# Fitting a nanobody to a charged helical face of an LprI-like domain

The site on this target, a lysozyme inhibitor LprI-like N-terminal domain-containing protein from Pseudomonadota, is a largely helical surface where glutamates and arginines lie among small and nonpolar residues. A binder has to cover the nonpolar patches while accommodating charges of both signs. All structures and binding outcomes below were computed, and none was measured.

Target sequence: MIRTYLAAAFLALLPVPGLAQSCDGYTQLEMSFCAKDRWAVADDELNRLWRMVKPLADGQGHGAQLLQEQRDWLRRRDATCEPELSGGGSAAPMTYWFCMEEMTAARNTALRARLP

Starting nanobody: QVQLQESGGGLVQAGGSLRLSCTASGRTSSTYVTGWFRQAPGKDREFVAAITWRRGLTDNAGSVKGRFTISRDNAKNTVYLQMNSLKPEDTAVYYCAADEFDGESGLWTPAYWGQGTQVTVSS

Predicted complex (target, then binder):
Amino acid sequence: MIRTYLAAAFLALLPVPGLAQSCDGYTQLEMSFCAKDRWAVADDELNRLWRMVKPLADGQGHGAQLLQEQRDWLRRRDATCEPELSGGGSAAPMTYWFCMEEMTAARNTALRARLP
Amino acid sequence: QVQLQESGGGLVQAGGSLRLSCTASGRTSSTYVTGWFRQAPGKDREFVAAITWRRGLTDNAGSVKGRFTISRDNAKNTVYLQMNSLKPEDTAVYYCAADEFDGESGLWTPAYWGQGTQVTVSS
């Protein structure tokens, strides 16, 4: 909910020229919200890709294997990124959400590879 | 525009090792993820591994987990695939691919592909 509305406001301020939605130059709190919104975009793409890839894999007889792979990835994402929160200080949420976004972006590349 | 050039392919005996390189010339901050894909004769292209440029976070296909390691060197704009314990079924053309982050849509799309490098693993 909050990330969706913040993402819309954030998109109105898209950086120029050619940079991805930059979180640079904000306070660490603002960068944490920005990073979470970037993750939310990647997570929405993950869900979009999953809705296409899983039925294809089911039809090919590989659906259960793909589901297990995705569950293993979710655990690895959390295990990789959750330690960023234990660092303390005001930067911890920001580094956590950037970690989450990057892990998700890499997985999206893997899922896209399964589409014709 | 980013341009990708693979190198390091060749013929290797089963059980051996090989390191592939992918130089991403002209990479900008919009190039977020770069990875490796492979295509064996008569098969669909398959994801192998991906790495993020900023934090170096990785994802590997299950079929190569524990045997292949992806890494990068930001100063050289180069991504590496270290392939150990190679098997004949790893024989394929290996492609490097990079994404483009679309700032307007907020979406990642694979936008650029290299020409591929042949890896042949003999038994």

Numbering is sequential along each chain, with no antibody scheme applied.

In the starting model, the binder's CDR2 gathered around target Glu102 and paired with target Arg76, Glu84 and Arg107. Binder Val33 and the framework residues Phe37 and Phe47 covered the target helix from Ala105 to Ala113.

## 1. R55G

The predicted binding call for R55G was a large loss. In CDR2, Arg55 had formed a salt bridge with target Glu84, packed against Cys99 and Glu102, and made a backbone hydrogen bond with Glu102. Glycine offers neither charge nor reach, and the variant could not be placed reliably on the target.

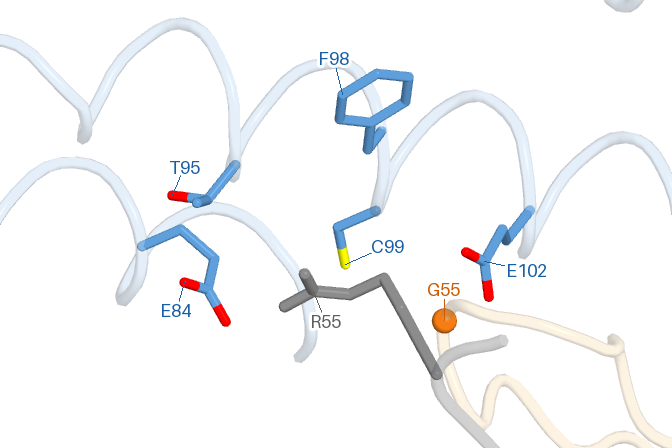
R55G laid onto the earlier pose near target Glu84, Cys99 and Glu102, with the old side chain gray, the new one orange and target residues blue. Throughout, dashed lines are the polar contacts of just the one model drawn; the description keeps to bonds found in a majority of the models.

## 2. R54P/G106M

The R54P/G106M variant's predicted affinity rose above the running best, and both changes were kept. In CDR2, Arg54 had rested on target Phe98, whereas Pro54 only grazed Glu102. In CDR3, Gly106 had brushed target Val41, and Met106 lightly reached Arg38 as well.

The pose shifted, adding contacts with target Thr109 and Ala110 but breaking, among others, the salt bridge from binder Asp59 to target Arg107. Proline may have stiffened its loop, though this variant could not separate the two changes.

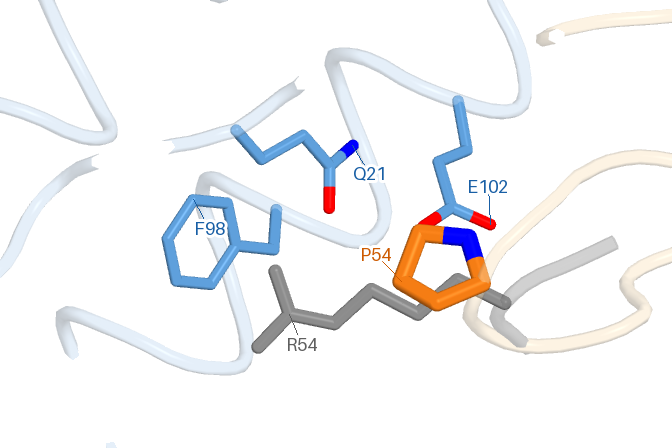
R54P beside target Gln21, Phe98 and Glu102.

## 3. S29G

If S29G were made, binding would be expected to suffer. Neither residue at this CDR1 position held a steady target contact. The pose nevertheless moved, gaining backbone hydrogen bonds to target Arg76 and Arg112 while binder Trp108 left target Ala105. Glycine may have loosened the loop.

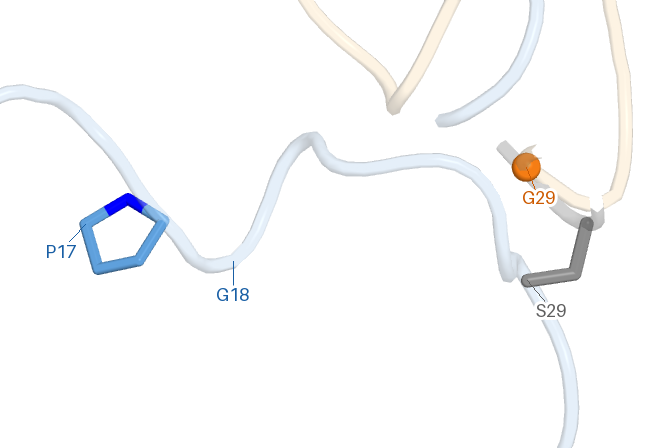
S29G with target Pro17 and Gly18.

## 4. P54R

For predicted binding, P54R was very harmful. Pro54 had only skimmed target Glu102, yet restoring arginine left no dependable model of the complex. Because Met106 remained, this showed that proline mattered in the paired change, perhaps through loop shape.

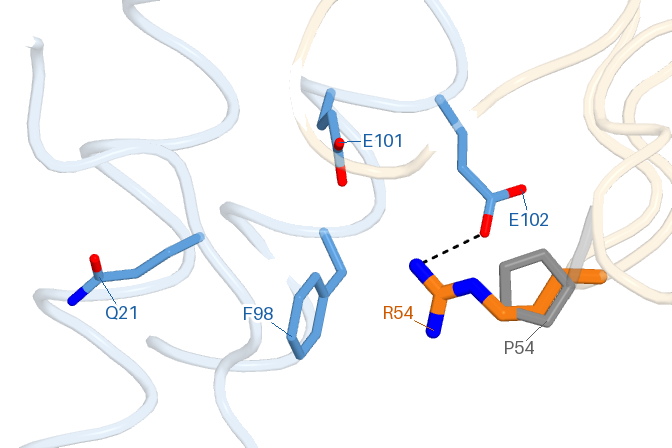
P54R near target Gln21, Phe98, Glu101 and Glu102.

## 5. R55I

The computed call for R55I was a large loss. Arg55 had bridged to target Glu84 and lain against Phe98 and Glu102, while the isoleucine variant found no convincing pose. Together with the glycine result, this suggested that nonpolar bulk could not replace a long, positive side chain beside these glutamates.

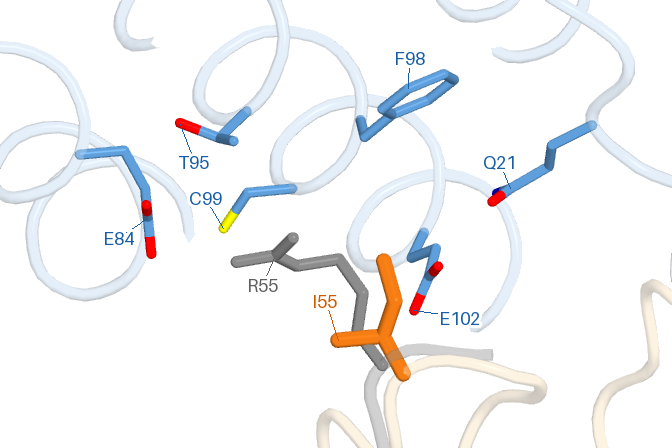
R55I laid onto the earlier pose near target Glu84, Phe98, Cys99 and Glu102.

## 6. G103S

The G103S variant's modelled affinity climbed far above the running best, and the change was carried forward. This CDR3 position had no steady target contact before or after. Elsewhere, binder Arg55 gained a salt bridge with target Glu102 and packing on Cys99, and binder Asp59 recovered its bridge to target Arg107, although binder Phe37 left target Ala110. Serine may have acted indirectly by restricting a flexible loop.

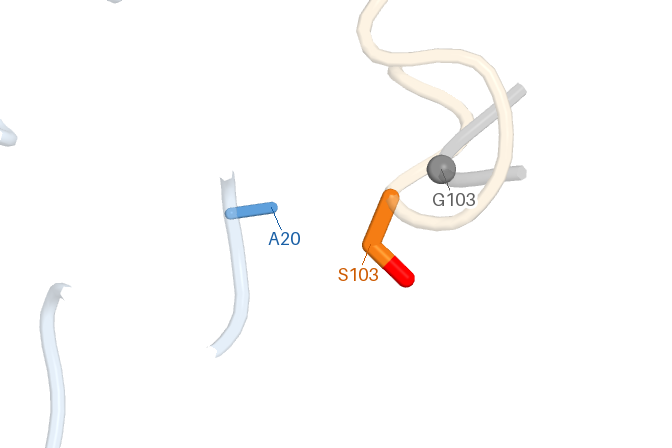
G103S with target Ala20.

## 7. P54R

If P54R were made in the design carrying Ser103, predicted binding would be badly compromised. Pro54 now packed against target Glu102, which arginine hardly reached. Binder Tyr32 gained a hydrogen bond to target Arg38, but binder Phe101 and Met106 came off that residue, and binder Trp108 left target Glu101. The CDR2 change thus seemed to unsettle CDR3.

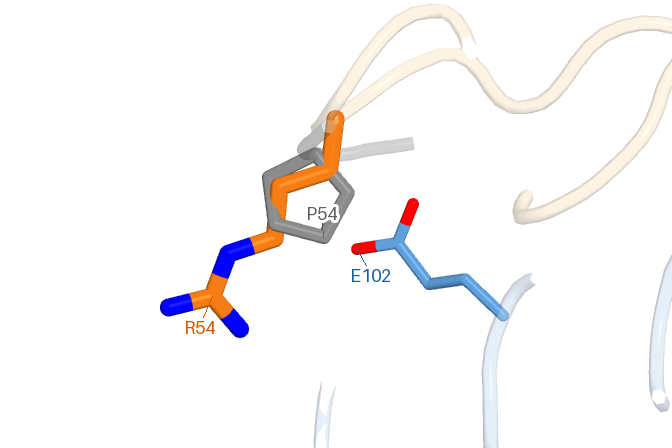
P54R beside target Glu102.

## 8. Y32F

In the prediction, Y32F was very harmful to binding. Tyr32 in CDR1 no longer had a steady target contact, and phenylalanine made none. However, binder Phe101 moved from target Arg38 to Glu101, Glu102 and Ala105, and binder Met106 and Trp108 lost packing. The tyrosine hydroxyl may have helped to organize the loops.

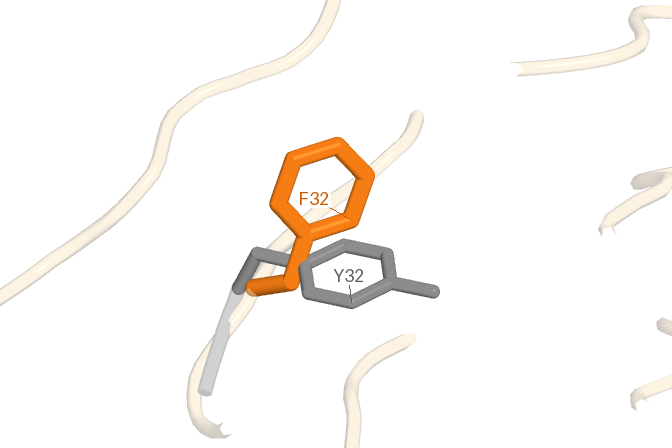
Y32F, with no target residue close enough to be drawn.

## 9. F101L

The predicted call for F101L was a large loss. Phe101 in CDR3 had packed on target Arg38, whereas leucine merely brushed Ala20. The pose shifted, bringing binder Leu107 onto target Val41 and Glu45 but breaking the salt bridge from binder Asp99 to target Arg112. An aromatic face can lie favorably against arginine, which may explain why leucine fell short.

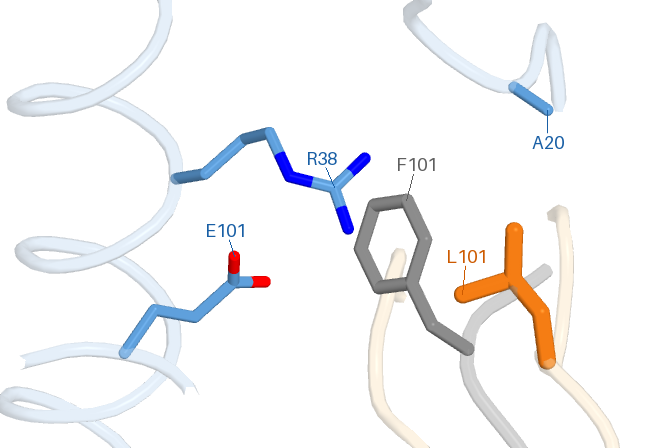
F101L near target Ala20, Arg38 and Glu101.

## 10. T52Y

The T52Y variant's computed affinity sank far below the running best. Thr52 in CDR2 had both hydrogen-bonded to target Glu102 and packed against it. Tyrosine gave no reliable pose, probably because its ring was too large for this close approach to the helix.

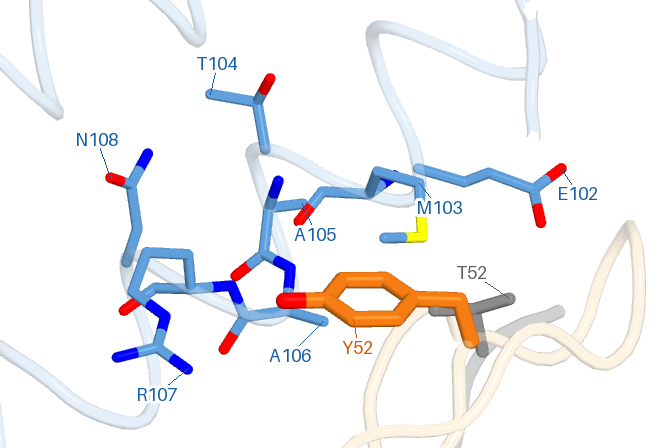
T52Y laid onto the earlier pose near target Glu102 through Asn108.

## 11. T52R

If T52R were made, binding would be expected to weaken severely. Arginine could in principle replace threonine's hydrogen bond to target Glu102 with a salt bridge, but no credible pose emerged. As with tyrosine, size was the likely obstacle.

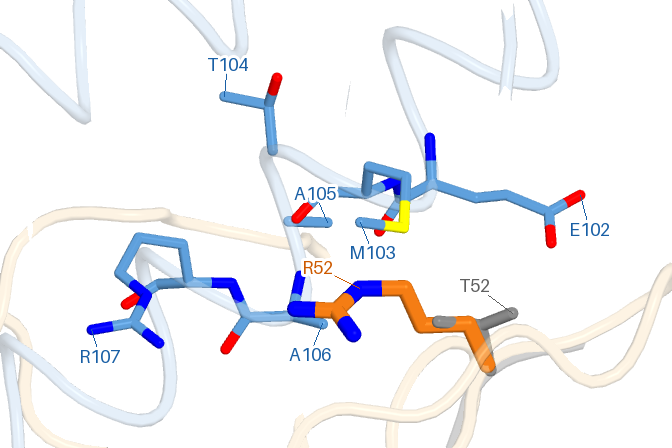
T52R laid onto the earlier pose near target Glu102 through Arg107.

## 12. F101K

For modelled binding, F101K was very harmful. Lysine formed a salt bridge with target Glu101, but put a positive charge close to target Arg38, where phenylalanine had packed. Binder Arg55 also lost its bridge to target Glu102. Repulsion may have contributed, though the leucine result suggested that losing the ring was costly in itself.

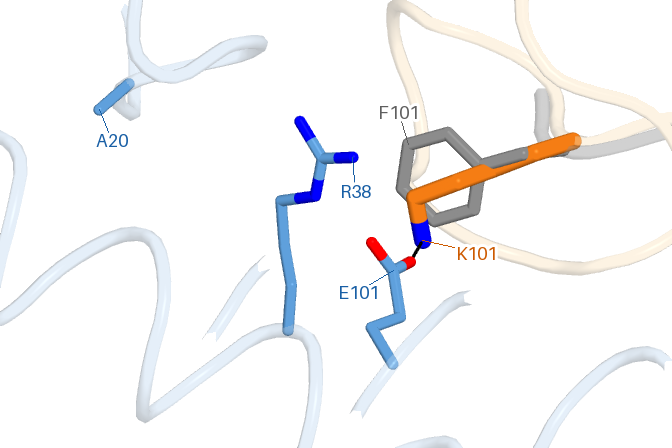
F101K near target Ala20, Arg38 and Glu101.

## 13. P54Y

The computed call for P54Y was a large loss. Proline had packed on target Glu102, and the tyrosine variant had no trustworthy pose. A second bulky replacement faring poorly supported a need for proline's compact shape or constrained backbone.

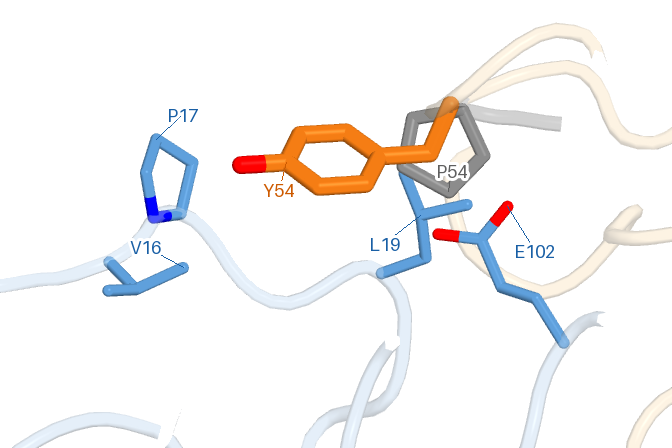
P54Y near target Val16, Pro17, Leu19 and Glu102.

## 14. D99E

The D99E variant's predicted affinity rose above the running best, and the change was kept. Both acids at this CDR3 position hydrogen-bonded to target Thr109 and formed a salt bridge with Arg112. The contacts therefore did not explain the gain, though the extra methylene may have eased their geometry.

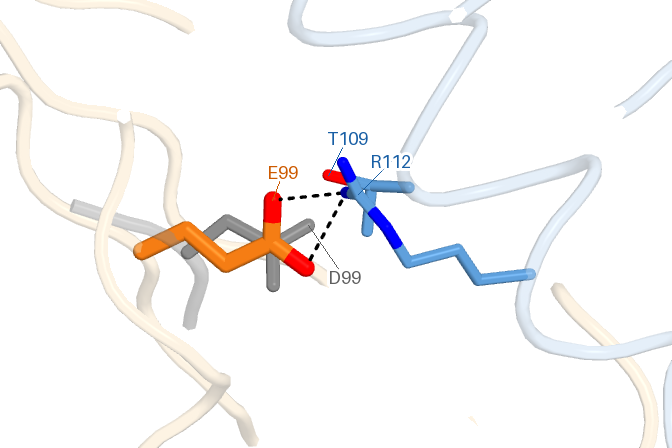
D99E beside target Thr109 and Arg112.

## 15. P54R

If P54R were made alongside Glu99, modelled binding would be severely compromised. Proline had lightly touched target Glu102, and arginine only grazed Phe98 and Glu102. Despite new packing on target Thr109 and Val41, binder Arg55 lost its salt bridge to target Glu102. The preference for proline again looked largely indirect.

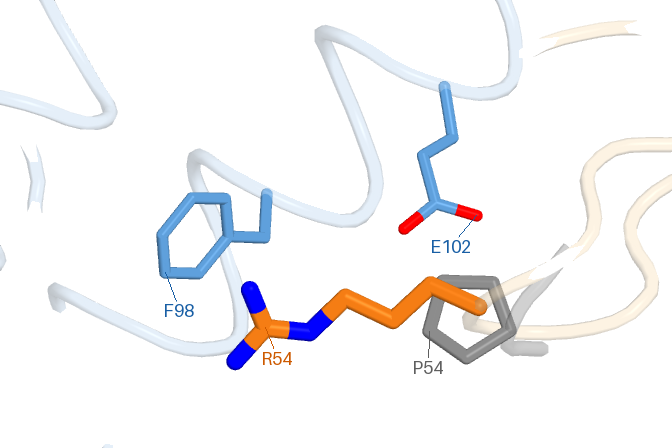
P54R beside target Phe98 and Glu102.

## 16. W108V

For predicted binding, W108V was essentially inconsequential, and it was not kept. Trp108 in CDR3 had covered target Glu101 and Ala105, while valine only brushed Arg112. Binder Tyr32 took over both contacts and hydrogen-bonded to target Glu101, which probably compensated.

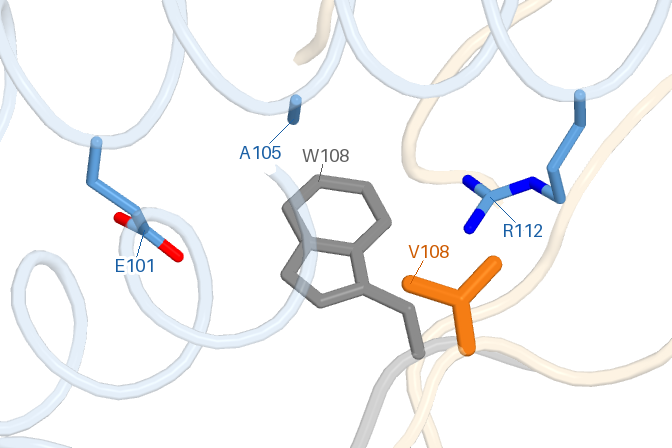
W108V near target Glu101, Ala105 and Arg112.

## 17. L107Y

The predicted call for L107Y was no appreciable change, so leucine stayed. Leu107 in CDR3 had no steady target contact, and tyrosine reached target Val41. That added packing evidently counted for little.

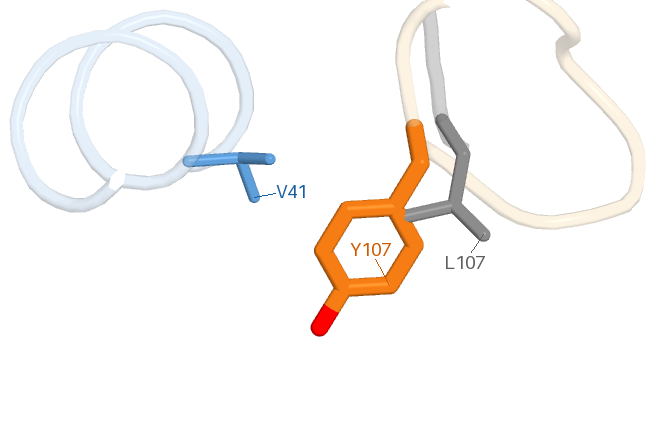
L107Y beside target Val41.

## The resulting design

The best design carried R54P/D99E/G103S/G106M. Its interface was modelled with confidence, and its predicted binding was far better than that of the start.

Final sequence: QVQLQESGGGLVQAGGSLRLSCTASGRTSSTYVTGWFRQAPGKDREFVAAITWPRGLTDNAGSVKGRFTISRDNAKNTVYLQMNSLKPEDTAVYYCAAEEFDSESMLWTPAYWGQGTQVTVSS

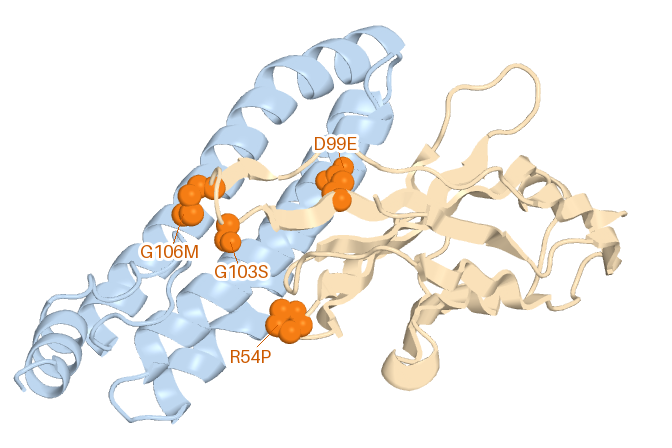
The whole final complex, with the target pale blue, the binder pale orange and side chains that differ from the start shown as orange spheres.

## What this target wants from a binder

Around target Glu102, the predictions favor a small hydrogen-bonding threonine at binder position 52, proline at 54 and arginine at 55. They favor an acid at binder position 99, preferably glutamate, facing target Thr109 and Arg112. Target Arg38 was best met by aromatic Phe101, with Met106 alongside. Binder Asp59 paired with target Arg76 and Arg107, while binder Val33, Phe37, Phe47 and Leu57 supplied nonpolar packing, though none of these five was varied.

The predictions also favor binder Ser29, Tyr32 and Ser103, which lacked steady target contacts and may support the loops. Binder positions 107 and 108 each tolerated the one replacement tried. The predictions argue against bulky residues at binder positions 52 and 54, removing arginine from 55, replacing the ring at 101 with an aliphatic or positive side chain, and glycine at 29 or 103.